Scientist: The site on this TrfB-related DNA-binding protein, from an unclassified Ideonella, is mostly helical, with small hydrophobic side chains scattered among charged and polar ones. How can a nanobody cover the greasy parts while satisfying the polar groups around them?

The target is: MKMTEAQFDCIAELIRSKDPARQGARLVLLHDVPNAEAARSVGVTPQSVHRATKRFVEVHERLRRLYK

The starting nanobody is: QVQLVESGGGLVQAGGSLRLSCVVSGSSSLGLYMGWYRQAPGKQRELVAAIGYLGNTEYVDSVKGRFTISKDNAKKTVYLQMNSLKPEDTADYFCNLKYSRTSPKQVWGQGTQVTVSS

The two are predicted to dock like this:
Amino acid sequence: MKMTEAQFDCIAELIRSKDPARQGARLVLLHDVPNAEAARSVGVTPQSVHRATKRFVEVHERLRRLYK
Amino acid sequence: QVQLVESGGGLVQAGGSLRLSCVVSGSSSLGLYMGWYRQAPGKQRELVAAIGYLGNTEYVDSVKGRFTISKDNAKKTVYLQMNSLKPEDTADYFCNLKYSRTSPKQVWGQGTQVTVSS
Repeated sequence: MKMTEAQFDCIAELIRSKDPARQGARLVLLHDVPNAEAARSVGVTPQSVHRATKRFVEVHERLRRLYK
Repeated sequence: QVQLVESGGGLVQAGGSLRLSCVVSGSSSLGLYMGWYRQAPGKQRELVAAIGYLGNTEYVDSVKGRFTISKDNAKKTVYLQMNSLKPEDTADYFCNLKYSRTSPKQVWGQGTQVTVSS
């Protein structure tokens, strides 16, 4: 995964992602925290973190293809 | 990028109180696991107190009942209230940020000296 902090913050604003799920996704995508641990740490379900990370990755990959 | 700046240290008499502050900059939020560590001359750095994202706290036994860690998410600040200070609390106190309890990635502040005179 090559998403930067700046890219993450930009995507979060565009898709209107909010804490605590946003923070869970940040841990997984930027800091390599396992999904279950991120979920426990921010007080959401593992499913919520997984769904959030997928949204970020999907948008990130679409933008990369558009701006190639 | 992420920087931690401690303040509030100083010289205080035994039995006194101090409040340490740690301001986080370069991040949109406090870290998931914020902590205070201390290091006395010739000693290894040891955990004093930690606070998780959800507000859960941990303390080393020697400070339980005397020190309180807290945070203010809006100010991106972590505090350590130190009461009933003892000469053995004399040390450099360092703020620490981790992204999980077990993460090898962490950020340290430069430290603030606390000196407790008898």

Colleague: All structures and outcomes here are computed, not measured, so real binding may differ. Numbering runs sequentially along each chain, not by an antibody scheme. Every substitution is in the binder, and each variant is built on the best design so far, the reference. That begins as the starting nanobody, which has no reliable predicted placement on the target.

Scientist: So there are no old contacts to go by. If it acquires S29P and L30K in CDR1 and T102V in CDR3, which way would binding move?

Colleague: Downward, most likely. The placement stays uncertain, so contacts cannot explain the decline.

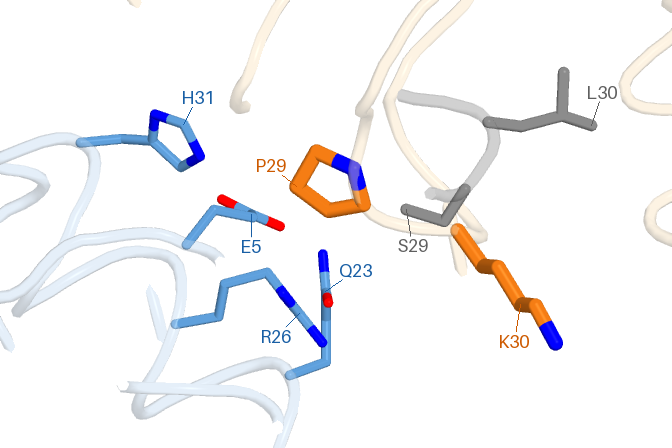
S29P and L30K near target Gln23 and Arg26, with the old binder laid onto the new pose, old side chains gray, new ones orange and target residues blue. Here and below, any dashes link polar atoms that lie close in one sampled model; the description keeps to bonds found in a majority of the models.

Scientist: True or false: L32Y in CDR1 with L54I in CDR2 would boost affinity.

Colleague: True, predicted affinity rises, and this becomes the reference. A defined pose appears, with Tyr32 against target Leu27 and hydrogen-bonded to His31, and Ile54 against target Val42. The aromatic ring may offer a broader packing surface, though either substitution could be responsible.

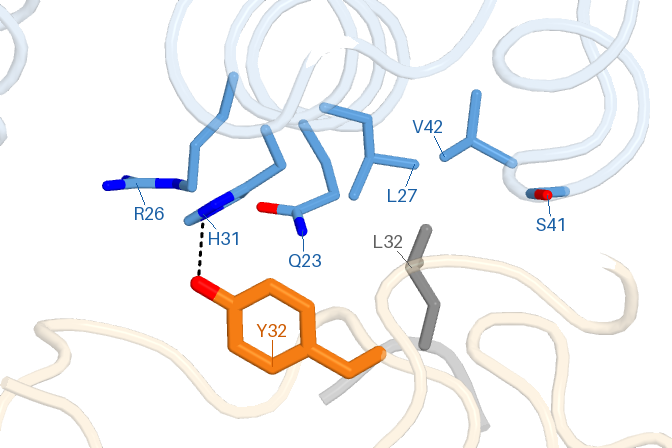
L32Y near target Leu27 and His31.

Scientist: Tyr32 has those contacts, while Ser100 in CDR3 touches target Val33 and hydrogen-bonds to Glu37. How would you describe the impact of Y32R with S100H?

Colleague: Negative, most likely, and the pose becomes uncertain again. A charged arginine may suit target Leu27 poorly, or histidine may be too bulky for the serine's place.

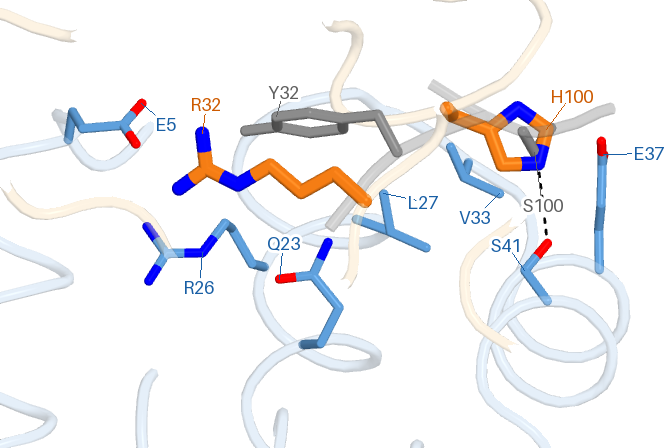
S100H and Y32R near target Leu27, Val33 and Glu37.

Scientist: Ser29 hydrogen-bonds to target Gln23. In CDR3, Arg101 grazes target Glu37, and Lys105 forms a salt bridge with target Asp32 close to the like-charged Lys2. Is the S29Y, R101H, K105T variant an improvement or a regression?

Colleague: A predicted regression, with no dependable pose. Crowding at position 29 or loss of the salt bridge could contribute.

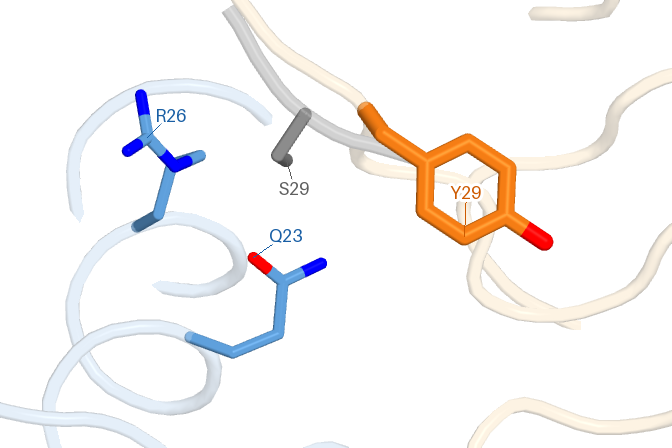
S29Y near target Gln23 and Arg26.

Scientist: In CDR1, Gly31 makes a backbone hydrogen bond to target Gln23, while Ile54 rests on target Val42. Does G31P with I54Q reduce binding?

Colleague: No, predicted binding increases greatly, and both are carried forward. Pro31 nestles against target Gln23, Arg26 and Leu27. Gln54 still meets target Val42 and adds hydrogen bonds to the backbone of Arg40 and Ser41. Ser29 also gains a bond to target Arg26, and Lys105 no longer sits near target Lys2. Proline may stiffen its loop while glutamine anchors the neighbouring one, but their shares cannot be separated.

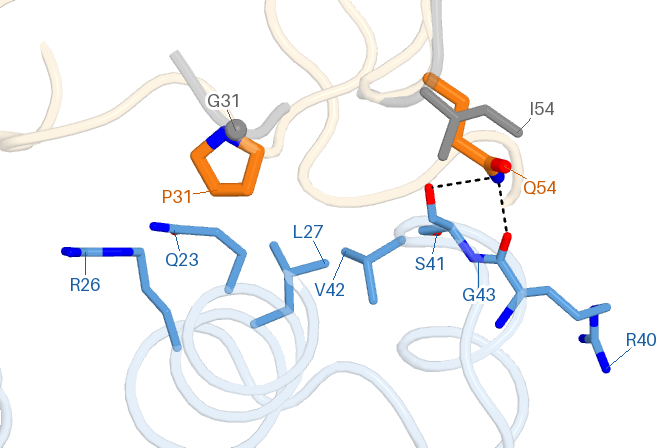
I54Q and G31P near target Gln23, Arg26, Leu27 and Arg40 to Val42.

Scientist: Ser27 in CDR1 only brushes target Glu5, and Tyr53 in CDR2 lies against target Gln23 and Val42. Verdict on S27R with Y53F?

Colleague: Strongly detrimental in the prediction, which no longer settles on a pose. The old contacts offer little explanation, since Ser27 is peripheral and the tyrosine hydroxyl shows no bond to the target.

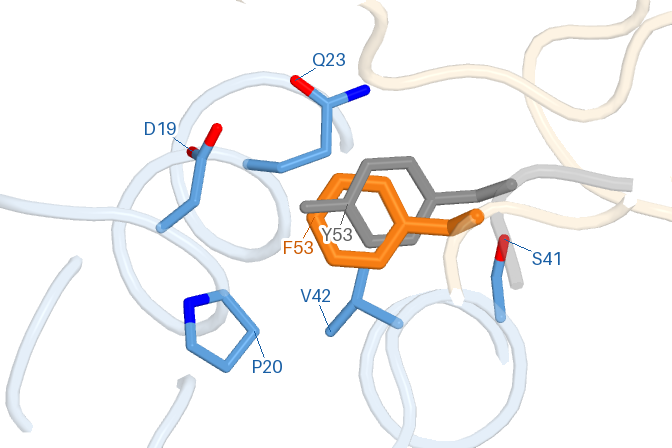
Y53F near target Pro20, Gln23 and Val42.

Scientist: In CDR3, Tyr99 leans on target His31, and Thr102 bonds to target Glu37 through backbone and side chain. If the reference acquires Y99L and T102R, where would binding go?

Colleague: Sharply downward, most likely, with no trustworthy placement. Arginine removes the threonine hydroxyl and might be repelled by target Arg40, but this pair cannot isolate a cause.

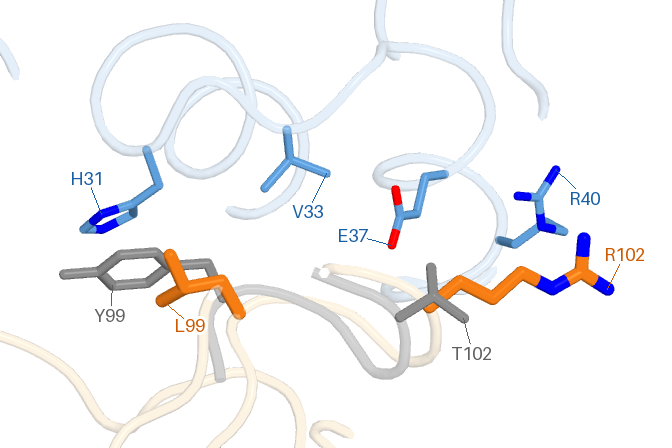
Y99L and T102R near target His31, Glu37 and Arg40.

Scientist: Tyr32 contacts target Leu27 and His31, hydrogen-bonding to the latter, and Thr102 still holds target Glu37. True or false: Y32F with T102W would boost affinity.

Colleague: True, modelled affinity goes up, giving a new reference. Phe32 keeps both packing partners without the hydrogen bond, so the ring seems to be what counts. Trp102 lies on target Glu37 and Arg40, whose side-chain carbons may suit its broad face. Ser100 loses its packing against target Glu37.

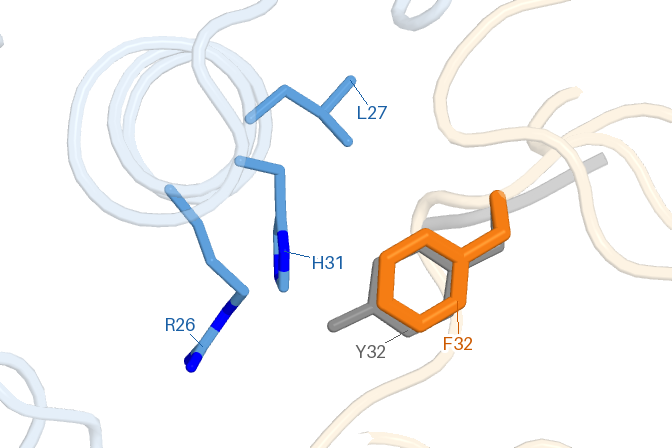
Y32F near target Arg26, Leu27 and His31.

Scientist: Ser27 skims target Glu5 and Arg26, whereas Ser28 hydrogen-bonds to target Glu5, Asp9 and Arg26. What impact do S27H and S28G have?

Colleague: Very negative, most likely, and the pose is unresolved. Glycine has no hydroxyl for that network and may loosen CDR1, though the histidine could also hurt.

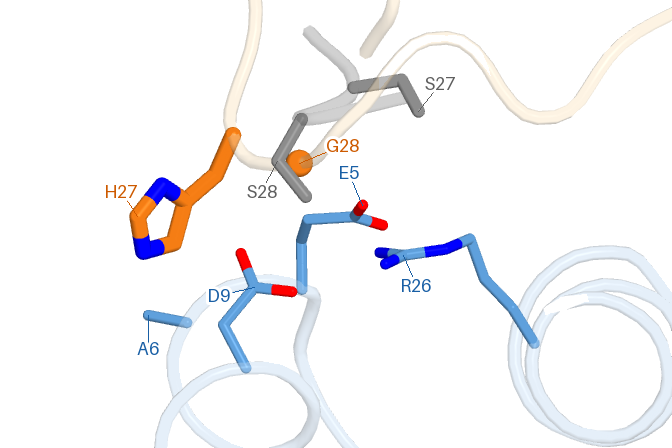
S28G and S27H near target Glu5, Asp9 and Arg26.

Scientist: Gln54 holds the target backbone and touches Val42, and Trp102 covers target Glu37 and Arg40. Is Q54P with W102D an improvement or a regression?

Colleague: A regression, as computed. Pro54 makes only glancing contact with target Ser41, while Asp102 forms a salt bridge with target Arg40. That charge pair apparently cannot repay the lost hydrogen bonds and packing.

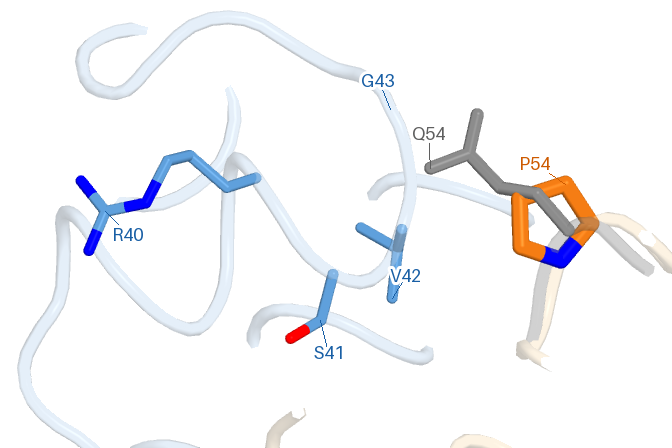
Q54P near target Arg40, Ser41 and Val42.

Scientist: Ser29 bonds to target Gln23 and Arg26, and Tyr53 sits on target Gln23 and Val42. Does S29T with Y53E reduce binding?

Colleague: Yes, predicted binding falls a long way, and no clear pose remains. Glutamate puts a charge where a ring covered partly nonpolar surface, and threonine's extra methyl may crowd its neighbours.

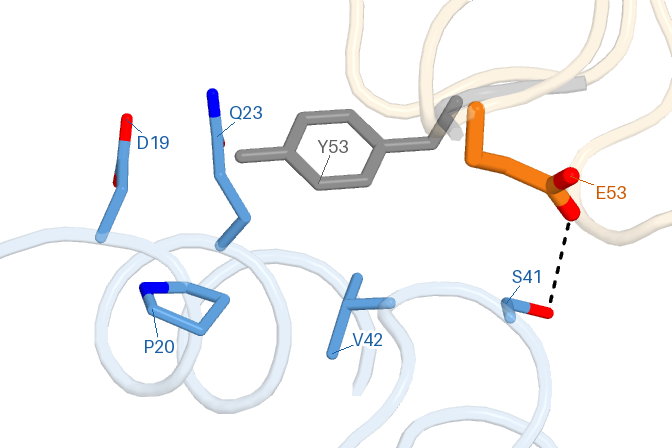
Y53E near target Asp19, Gln23 and Val42.

Scientist: Asn56 in CDR2 has no consistent target contact, Ser100 hydrogen-bonds to target Glu37, and Ser103 just reaches that same residue. Verdict on N56S, S100T and S103N?

Colleague: Beneficial, by prediction, so all three join the reference. Thr100 keeps the bond and packs against target Val33, Glu37 and Ser41. Asn103 bonds to target Glu37 through backbone and side chain, while Ser56 stays uninvolved. Tyr53 picks up target Pro20, Tyr99 picks up target Val33, Trp102 trades target Glu37 for Ser41, and Lys105 loses its salt bridge. A closer CDR3 fit is a plausible reason.

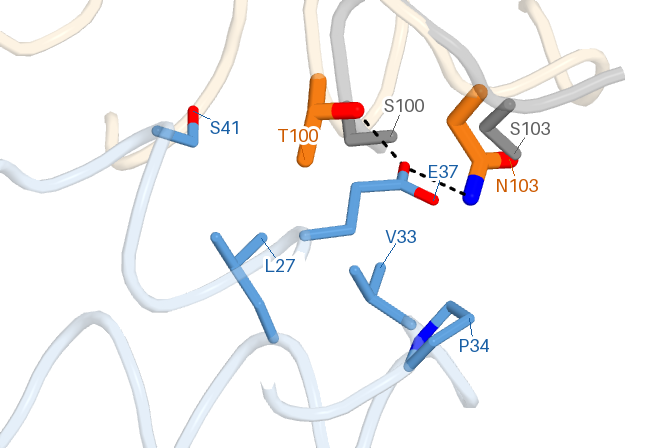
S100T and S103N near target Val33, Glu37 and Ser41.

Scientist: With Tyr99 on target His31 and Val33, and Asn103 holding target Glu37, which way would Y99P and N103M move binding?

Colleague: Far downward, most likely, leaving the placement in doubt. Methionine cannot reproduce the amide's hydrogen bonding, and proline may distort CDR3.

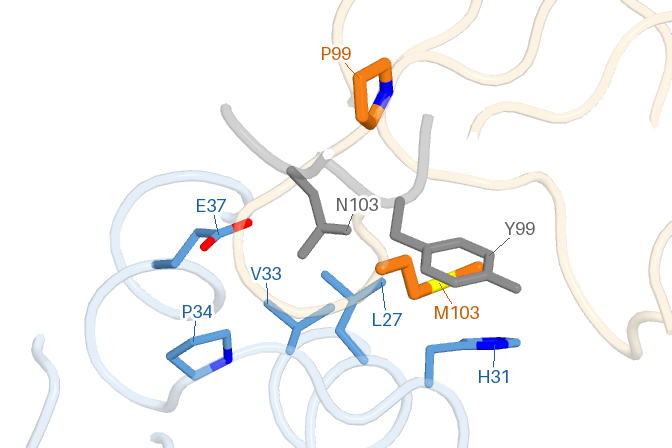
N103M and Y99P near target His31, Val33 and Glu37, with the variant laid onto the earlier design's pose.

Scientist: Gln54 bonds to the backbone of target Arg40 and Ser41, and Trp102 lies against the same two residues. True or false: Q54L with W102T would boost affinity.

Colleague: False; expected affinity drops steeply. Leu54 retains only the packing on target Val42, and Thr102 hardly reaches target Glu37. Asn103 gains packing there, but Tyr53 loses target Pro20 and Thr100 loses target Val33. Removing both the amide and the large ring probably leaves this end of the helix poorly held.

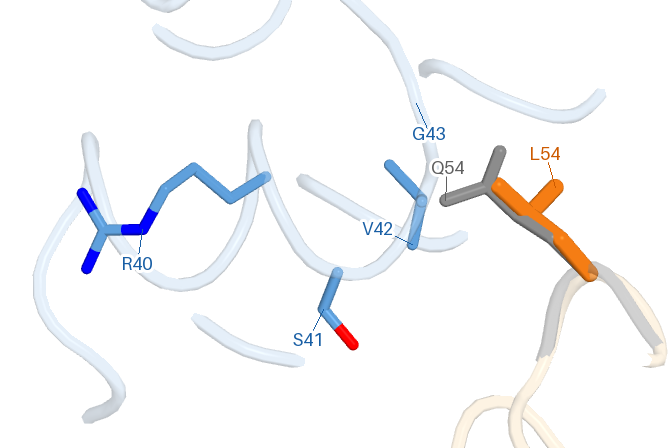
Q54L near target Arg40, Ser41 and Val42.

Scientist: Ser28 links target Glu5, Asp9 and Arg26, and Tyr53 covers target Pro20, Gln23 and Val42. Is S28R with Y53H an improvement or a regression?

Colleague: A large predicted regression. Arg28 keeps the backbone bond to target Glu5 and forms a salt bridge with Asp9, but gives up the serine's wider network. His53 misses target Pro20, and Gln54 loses both bonds to the target backbone. One new charge pair seems a poor trade for that fit.

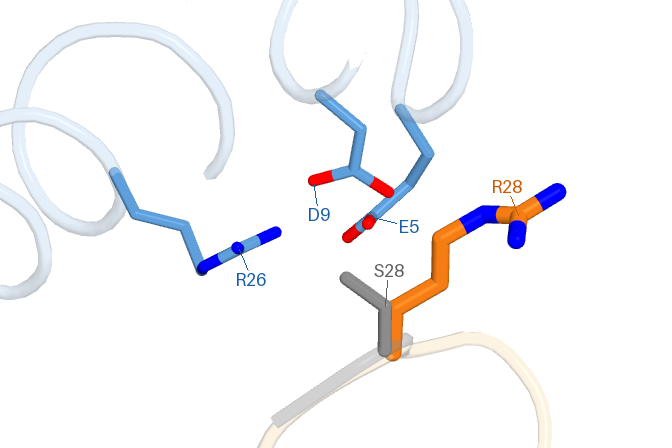
S28R near target Glu5, Asp9 and Arg26.

Scientist: Ser27 remains at the fringe of target Glu5 and Arg26, while Thr100 touches target Val33 and Ser41 and bonds to Glu37. Does S27R with T100I reduce binding?

Colleague: Yes, severely in the prediction, with no credible pose. Isoleucine lacks the hydroxyl for target Glu37. However, S27R also accompanies an earlier steep decline, so either could be the cause.

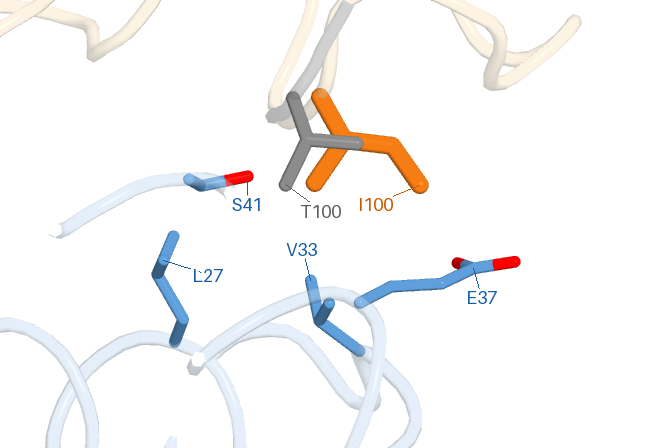
T100I near target Val33, Glu37 and Ser41.

Scientist: Gly52 in CDR2 has no lasting target contact, and Tyr99 rests on target His31 and Val33. Verdict on G52D with Y99L?

Colleague: Beneficial, as modelled, and both are kept. Leu99 has the same partners, and Asp52 makes no steady contact. Thr100 loses target Val33, and Asn103 loses its backbone bond to target Glu37, so the contacts do not explain the gain. Y99L's earlier poor showing may reflect its partner, T102R, or the different surrounding sequence.

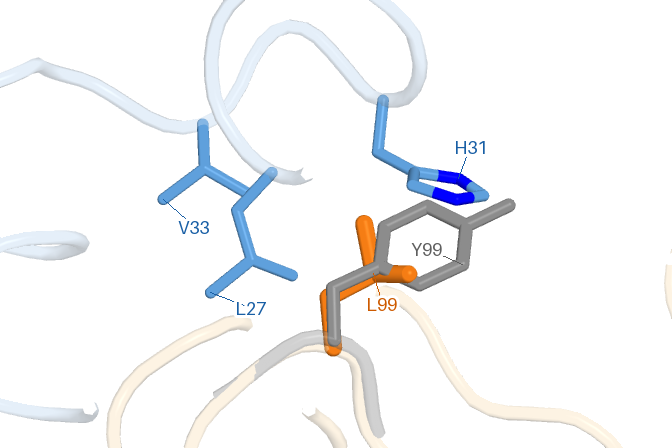
Y99L near target Leu27, His31 and Val33.

Scientist: Ser29 still bonds to target Gln23 and Arg26, and Gln54 to the target backbone beside Val42. If the reference acquires S29E and Q54S, what is the verdict?

Colleague: Strongly detrimental to predicted binding. Glu29 forms a salt bridge with target Arg26, but Ser54 has no stable contact, and Pro31 loses target Gln23 and Leu27. Serine is probably too short at 54, and glutamate may displace CDR1.

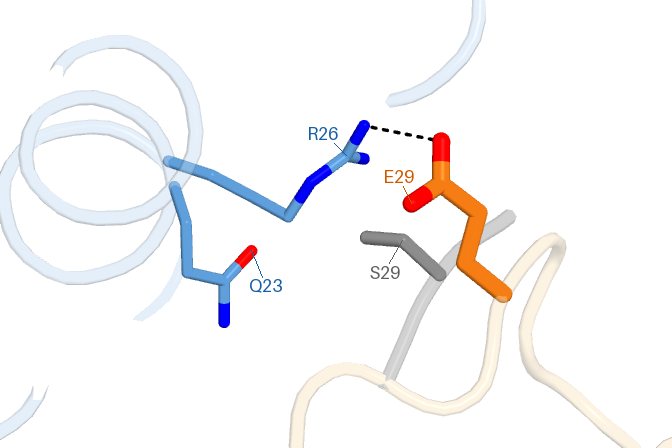
S29E near target Gln23 and Arg26.

Scientist: Which design comes out best overall?

Colleague: The reference that gains G52D and Y99L. It has a confidently modelled interface and is predicted to bind far better than the start, from which it differs by G31P, L32F, G52D, L54Q, N56S, Y99L, S100T, T102W and S103N.

Its sequence is: QVQLVESGGGLVQAGGSLRLSCVVSGSSSLPFYMGWYRQAPGKQRELVAAIDYQGSTEYVDSVKGRFTISKDNAKKTVYLQMNSLKPEDTADYFCNLKLTRWNPKQVWGQGTQVTVSS

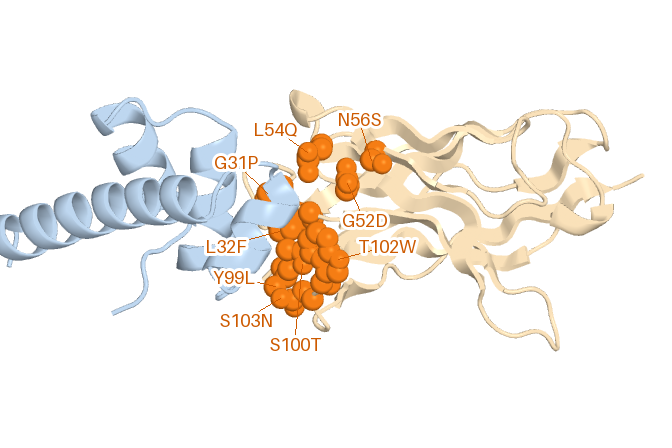
The whole final complex, with the target pale blue, the binder pale orange and side chains that differ from the start as orange spheres.

Scientist: What does this target want from a binder, then?

Colleague: Since the substitutions come in groups, individual preferences are inferences. In CDR1, the predictions favor small hydrogen-bonding serines at 28 and 29 for target Glu5, Asp9, Gln23 and Arg26. Beside them, they favor proline at 31 and an aromatic ring at 32, together covering target Leu27 and its neighbours.

In CDR2, they favor Tyr53 across target Pro20, Gln23 and Val42, and Gln54, long enough to touch target Val42 while bonding to the backbone of Arg40 and Ser41. In CDR3, they favor hydrophobic packing at 99 against target His31 and Val33, where leucine suffices, the donors Thr100 and Asn103 for target Glu37, and a broad Trp102 over target Arg40 and Ser41.

They disfavor variants that enlarge the CDR1 serines, replace Tyr53 or remove the amide at 54. New salt bridges at 28, 29 and 102 all appear in variants predicted to bind worse, so avoid gaining a charge pair at the expense of close packing and established hydrogen bonds.